The binder covers a stretch of β-sheet and its adjoining loops on a nuclear transport factor 2 family protein from Actinomycetes. Leucines and aromatic rings make much of this surface hydrophobic, with arginines and aspartates adding charge.

Target sequence: MPAAGVRRVADQYVTLMRAGRLDALDALMAPDVVRVAPLETGGDPVERRGTAQIVANADRLLADVEINAVDVDPPLLDDDRFAVRFRFDQTHTPTGARSSTTKLSLYTVTDGLISREEVFYYDAPQAVST

Starting binder sequence: MKELEKIKEKLDELIKKGPPLKEYTEGIKELFEEAMELEDPKEKLLLAVIIARAYQRYVERYRRR

Co-folded model of the target and the binder:
């Protein structure tokens, strides 16, 4: 059974992502939220702390990418965690190459706020970028 | 549960086969979709993480010499 606050956070998170309200996601995040994404390009640092670092990294990663569409699955919940699968249809703007990227994020909720995100990719950029 | 264990066995076989990264990636995607057909959300989440971590380890092996 998921903890009561986890379902609310997961549902709100998915609703905001589907609506494209990325600007509103900070209200669901703990001030000291940690994001771990070992397979993102560059590799260093694989861990980011706080919303400012997370946003700066997202800006860097998206500088050369056009997001054509996003599909957000219903959340999978268990205890203090939930997982969301994303499917992105995107274009690498310098080359015009179009691709589909599938990501799974595993979130931990503490005191009603997202305290940790662990990001997994099923089509690592290294394999796709060659 | 038998369905969960079957998916884990298929993952083990894929890893043992040791295919090129492109083929491994396709196999991983197929296993993930099989996992999402299960009814139990706990089993879905568990398998999603297991499969994703296996993919991560495989890619990391390819990046190392």
């Amino acid at each position: 059974m998921p903890a009561a606050g986890v379902r609310r956070v997961a549902d709100q998170y998915v609703t905001l992502m589907r609506a494209g309200r990325l600007d509103a996601l900070d209200a669901l995040m703990a001030p000291d939220v940690v994001r771990v994404a070992p397979l993102e390009t560059g590799g260093d640092p694989v861990e980011r702390r706080g919303t400012a670092q997370i946003v700066a990294n997202a800006d860097r990663l998206l500088a050369d990418v056009e997001i054509n569409a996003v599909d957000v699955d219903p959340p999978l919940l268990d205890d203090d965690r939930f997982a969301v699968r994303f499917r992105f249809d995107q274009t690498h703007t310098p080359t015009g190459a179009r691709s589909s990227t599938t990501k799974l994020s595993l979130y931990t909720v503490t005191d009603g706020l997202i305290s940790r995100e662990e990001v997994f990719y099923y089509d690592a950029p290294q394999a796709v970028s060659t | 549960m038998k369905e969960l264990e079957k998916i884990k066995e298929k993952l083990d076989e894929l890893i043992k086969k040791g295919p090129p990264l492109k083929e491994y990636t396709e196999g991983i995607k197929e296993l993930f979709e099989e996992a999402m057909e299960l009814e139990d959300p706990k089993e879905k989440l568990l398998l999603a993480v297991i499969i994703a971590r296996a993919y991560q380890r495989y890619v990391e092996r390819y990046r190392r010499r």

The 65-residue minibinder is the first parent, the best design so far, on which mutations are made. Its helix 3 runs across target L76, L106, F120 and L39, while helix 2 meets target R85, Y122 and D123. All structures and outcomes here are predictions, not laboratory measurements.

## Step 1

Problem: What does A48E+Y55F, on helix 3, do?

Solution: It ranks far worse. In the parent, A48 makes a backbone hydrogen bond to target Y122, while Y55 lies against target Y121, Y122 and D123 and hydrogen-bonds to the A124 backbone. The variant has no reliable pose, and either the added charge or the lost hydroxyl could be responsible.

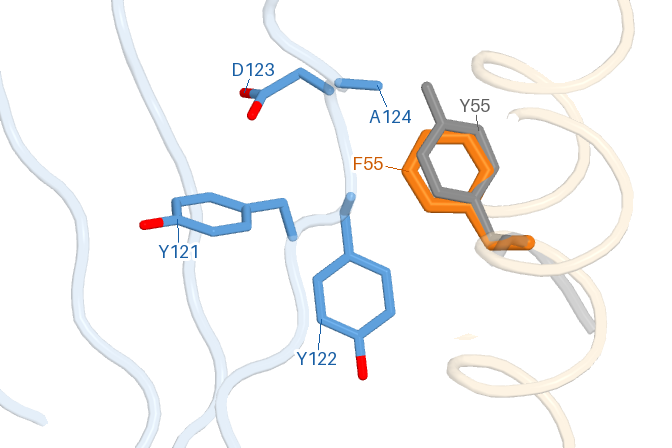
Y55F overlaid on the parent's pose near target Y121 to A124, with the old side chain gray, the new one orange and target residues blue. Throughout, dashed lines are the polar contacts of just the one model drawn; the text counts only contacts that most of the models share.

## Step 2

Problem: How does F32Q+P41F fare?

Solution: The pair is computed to be strongly unfavorable. Binder F32 rests on target R85 and Y122, whereas P41 only grazes target L77. Losing the ring at 32 may remove useful packing, but the variant cannot be placed confidently and neither mutation is tested alone.

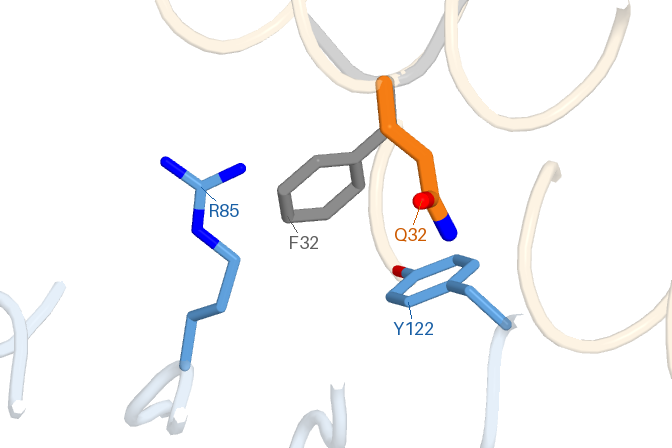
F32Q overlaid on the parent's pose, beside target R85 and Y122.

## Step 3

Problem: Does R63E, a charge reversal late in helix 3, matter?

Solution: It ranks about the same, so the parent stays. Arginine brushes target L39 and glutamate brushes target P125, while binder L45 gains contact with target D78. Position 63 is probably too peripheral for its charge to count.

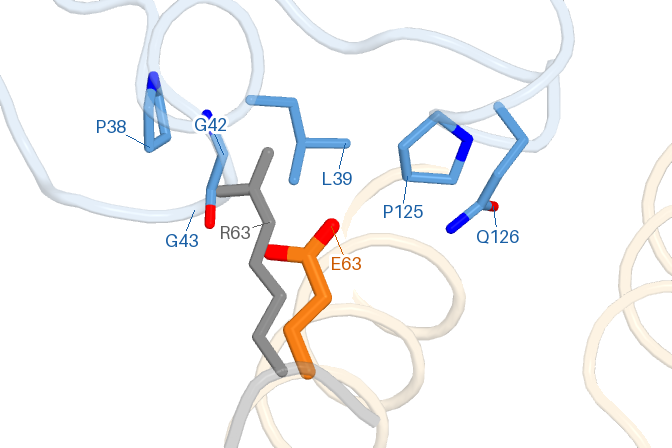
R63E near target P38, L39, P125 and Q126.

## Step 4

Problem: What happens with Y55L alone?

Solution: The variant is predicted to bind more weakly. Leucine cannot reproduce tyrosine's hydrogen bond to target A124 and may fit the surrounding loop poorly, though no trustworthy pose is available to confirm this.

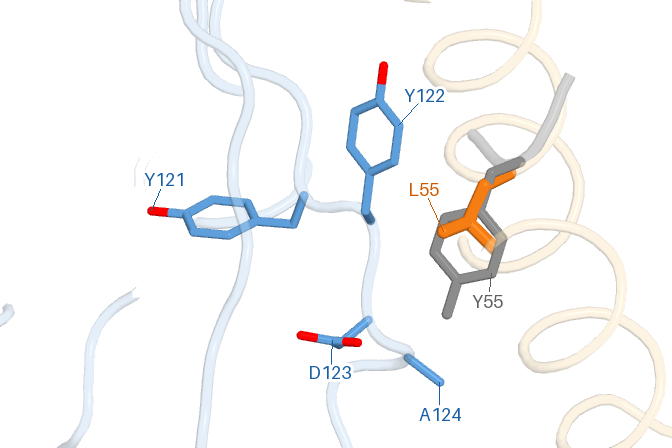
Y55L beside target Y121, Y122, D123 and A124.

## Step 5

Problem: Where does F32Y+Y55V land?

Solution: It comes out ahead in the prediction and becomes the parent. Y32 keeps target R85 but leaves Y122, and V55 touches only target Y122. Binder A52 gains target L104, V59 gains target D123, and Q56 hydrogen-bonds to the target Y121 backbone. The binder's A48 hydrogen bond disappears, as do salt bridges from K29 to target D123 and R53 to target E118. The smaller valine may let helix 3 settle differently, but the two mutations cannot be separated.

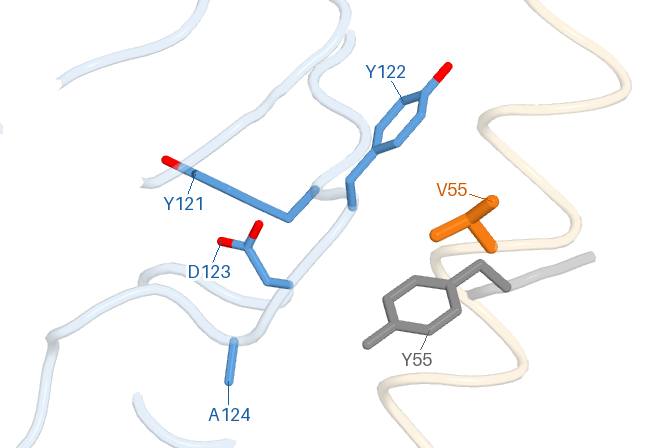
Y55V against target residues Y121 to A124.

## Step 6

Problem: What follows from K42Y+V49K, both on helix 3?

Solution: A much weaker binder is expected, and its placement is uncertain. In the parent, K42 meets target D78 and V49 sits on target L106 and F120. Burying a charge among those hydrophobic residues is plausibly costly, as is removing one beside the aspartate.

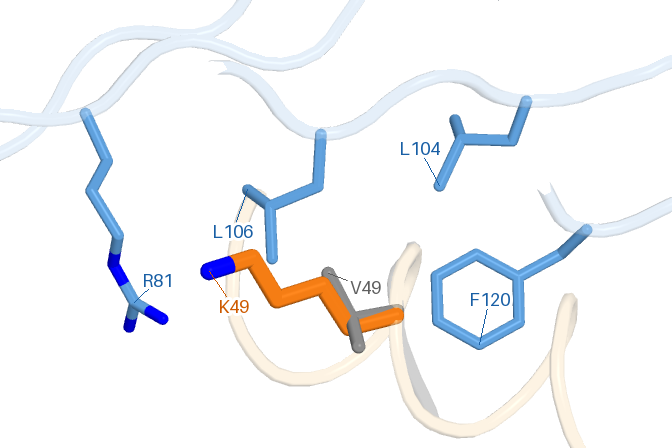
V49K superimposed on the parent's pose, near target R81, L104, L106 and F120.

## Step 7

Problem: How does the small substitution A48T compare?

Solution: It falls far behind in the prediction, with no dependable pose. The parent's A48 sits against target L104. Threonine adds a branch and a hydroxyl, so the result suggests a snug, nonpolar space with little room beyond a methyl group.

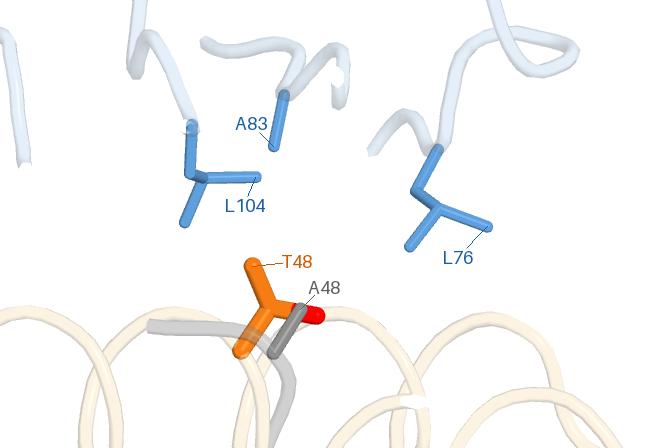
A48T among target L76, A83 and L104.

## Step 8

Problem: What is the effect of I51R+E60D?

Solution: The effect is computed to be highly unfavorable. Binder I51 scarcely reaches target Y122, and E60 leans on target L39. Arginine might disturb the binder's own packing, and aspartate favors helices less than glutamate, but without a convincing pose the cause stays open.

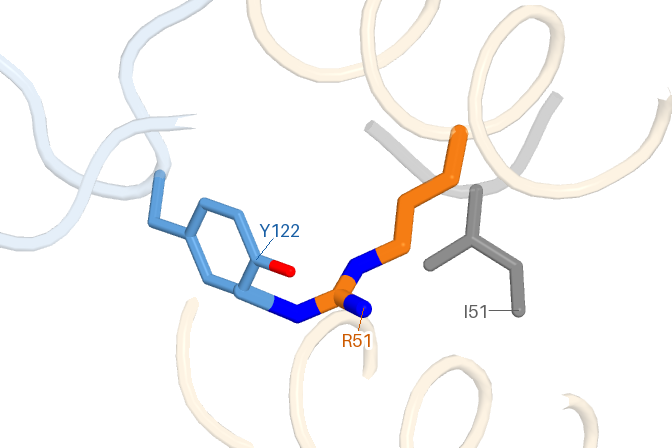
I51R near target Y122.

## Step 9

Problem: How does Q56I+E60K, one helical turn apart, rank?

Solution: It ranks much worse, and no clear binding mode emerges. Binder Q56 lies against target L39 and F120 while hydrogen-bonding to the Y121 backbone. Isoleucine's side chain cannot make that bond, although the charge reversal at 60 may also contribute.

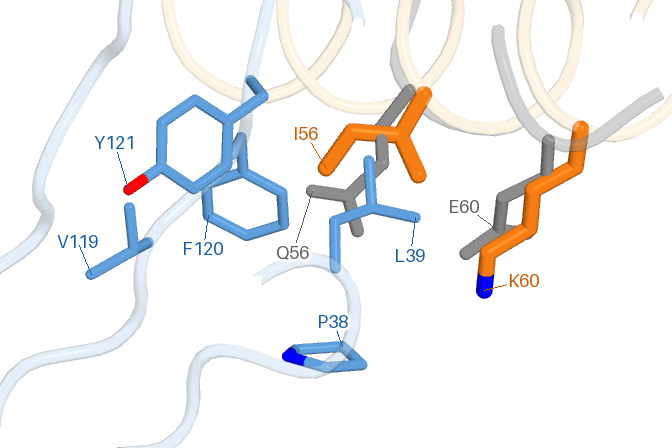
Q56I+E60K overlaid on the parent's pose, near target L39, F120 and Y121.

## Step 10

Problem: What about P41I+Q56L?

Solution: This variant is predicted to bind far more weakly, and its pose is unresolved. Binder P41 hardly meets target L77, while leucine removes the amide of binder Q56. Together with step 9, this hints that the bond to target Y121 matters, though neither step isolates it.

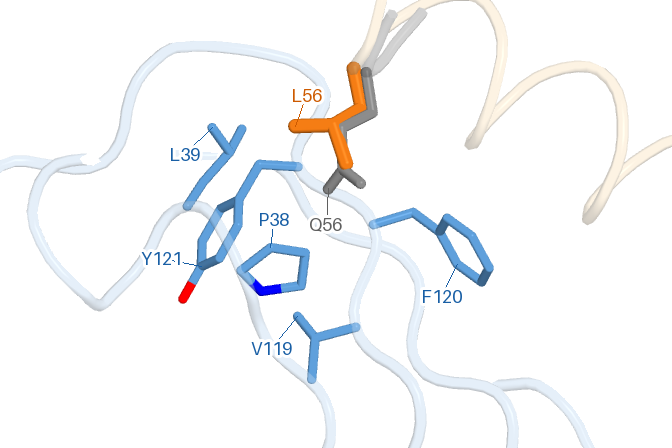
Q56L superimposed on the parent's pose, near target L39, F120 and Y121.

## Step 11

Problem: What does L45Y, a larger side chain on helix 3, bring?

Solution: It comes out far behind in the prediction. Both side chains touch target L76, F82 and A83, but tyrosine trades L106 for D78 and R81. Binder K29 and R53 regain their salt bridges and Y32 regains target Y122, yet Q56 loses its hydrogen bond and V59 leaves target D123. The ring may shift the helix out of its preferred seat.

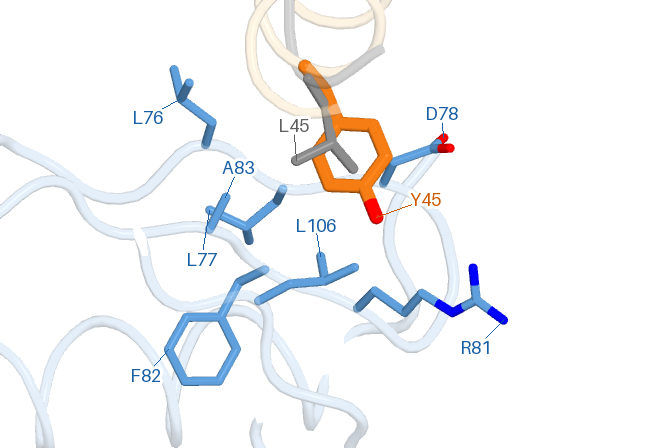
L45Y among target L76, D78, R81, F82, A83 and L106.

## Step 12

Problem: How does K44F+V59G turn out?

Solution: It is expected to be a far weaker binder and has no settled pose. The parent's K44 skims target L76, and V59 rests on target D123 and A124. Glycine gives up that side chain and may loosen the helix; phenylalanine's share is unknown.

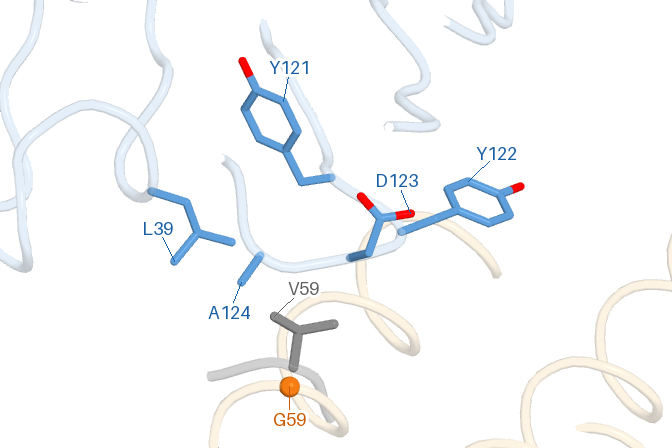
V59G overlaid on the parent's pose, near target L39, D123 and A124.

## Step 13

Problem: What comes of lengthening two alanines with A48K+A52M?

Solution: The design ranks far worse. Both alanines face target L104, and A52 also meets target F120. No reliable pose results, but long side chains would plausibly hold helix 3 off the sheet, consistent with A48T.

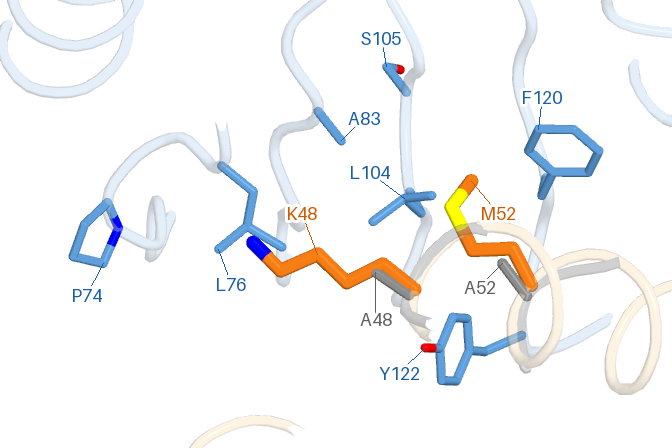
A48K+A52M superimposed on the parent's pose, near target L76, L104, F120 and Y122.

## Step 14

Problem: What does K29E, a charge reversal on helix 2, do?

Solution: It is predicted to bind more tightly and becomes the parent. K29 has had no stable target partner since step 5, whereas E29 forms a salt bridge with target R85. Because the mutation comes alone, this charge pairing is the likely explanation.

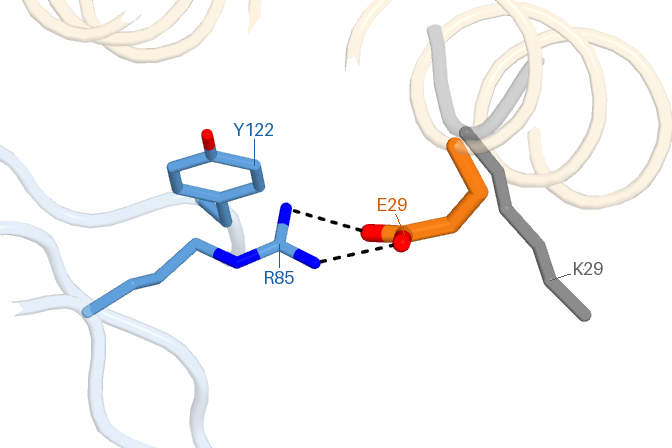
K29E beside target R85 and Y122.

## Step 15

Problem: How does K42R+L45K fare?

Solution: It is computed to be unfavorable, and the binder adopts a different pose. R42 loses lysine's contact with target D78. K45 touches that aspartate but abandons target L76 and A83, suggesting again that this hydrophobic patch suits leucine.

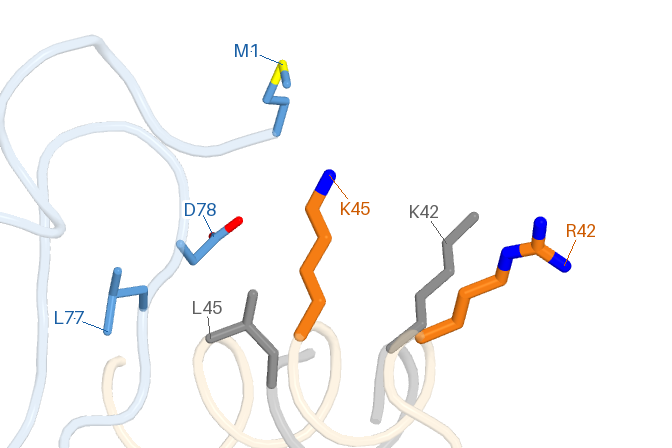
K42R+L45K near target L77 and D78, with the parent overlaid on the new pose.

## Step 16

Problem: Where do two arginines, Y32R+K44R, leave the design?

Solution: It lands far behind in the prediction. R32 still lies against target R85 and gains a salt bridge with target D73, but repulsion between the two arginines may outweigh that gain. Binder position 44 only grazes target L76, before and after.

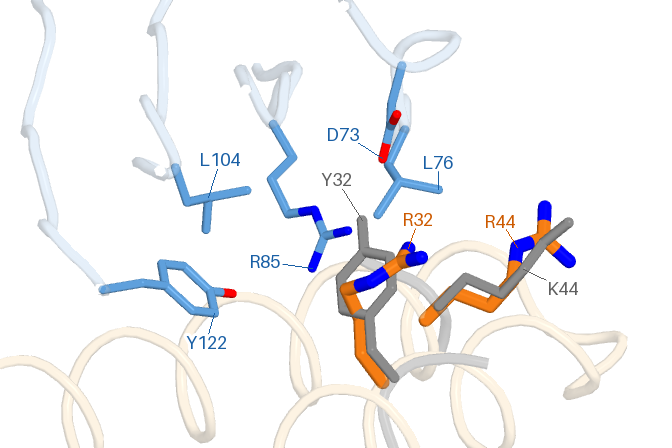
Y32R+K44R near target D73, L76 and R85.

## Step 17

Problem: What happens with I28S+E33K, both on helix 2?

Solution: The pair ranks better and is carried forward. S28 gives up isoleucine's contact with target Y122, and neither E33 nor K33 engages the target consistently. The contacts do not explain this improvement.

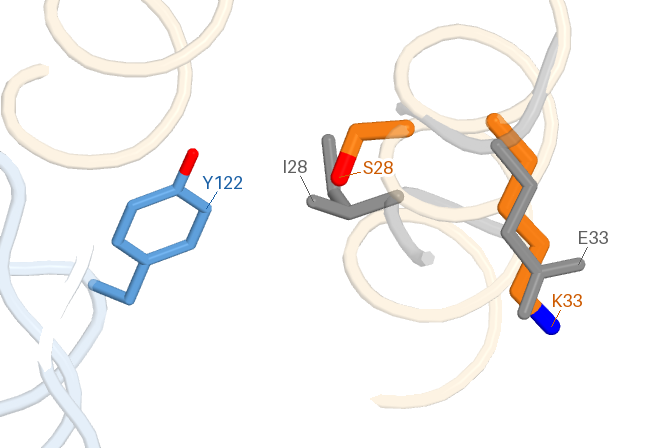
I28S+E33K shown with target Y122.

## Step 18

Problem: How does Y32M+L47K compare?

Solution: It is predicted to bind much more weakly. M32 settles on target Y122 instead of R85, while binder position 47 has no lasting target contact either way. Losing the ring against R85 may hurt, or lysine may unsettle the binder's own fold.

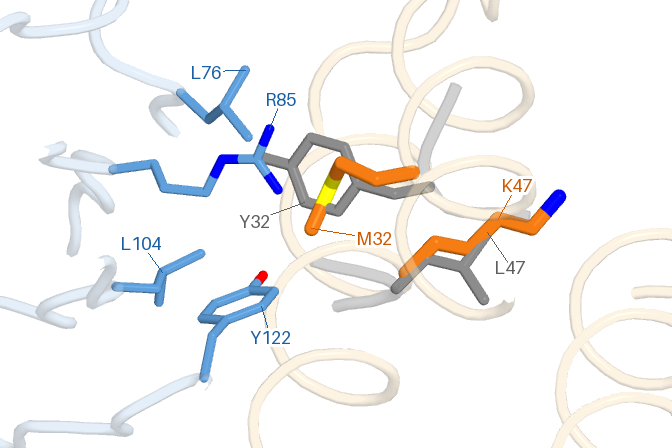
Y32M+L47K with target L76, R85, L104 and Y122.

## What the predictions favor

The best design carries I28S+K29E+F32Y+E33K+Y55V. It ranks far better than the start, and its interface is modelled with confidence.

Final binder sequence: MKELEKIKEKLDELIKKGPPLKEYTEGSEELYKEAMELEDPKEKLLLAVIIARAVQRYVERYRRR

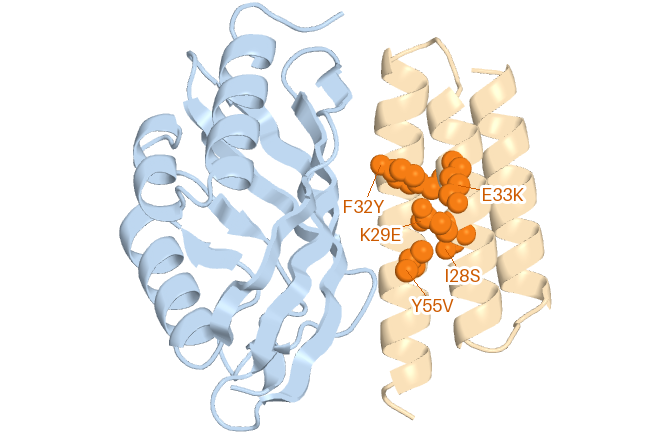
The final complex, with the target pale blue, the binder pale orange and side chains changed from the start as orange spheres.

The predictions favor a helix 3 that lies close to the sheet through modestly sized hydrophobic side chains. Binder L45 covers target L76 and A83, V49 covers target L106 and F120, and alanines at 48 and 52 appear to allow a close approach. Toward the loops, binder Q56 supplies a hydrogen bond to the target Y121 backbone, while V55 and V59 rest on target Y122 and D123.

On helix 2, they favor an acidic side chain at 29 and an aromatic ring at 32, both addressing target R85. They disfavor threonine or longer residues at 48, tyrosine or lysine at 45, and leucine at 55. Positive charge at 32 or 49, a hydrophobic replacement for Q56 and glycine at 59 also look best avoided, although, like the longer residues at 48 and lysine at 45, they appear only in paired mutations.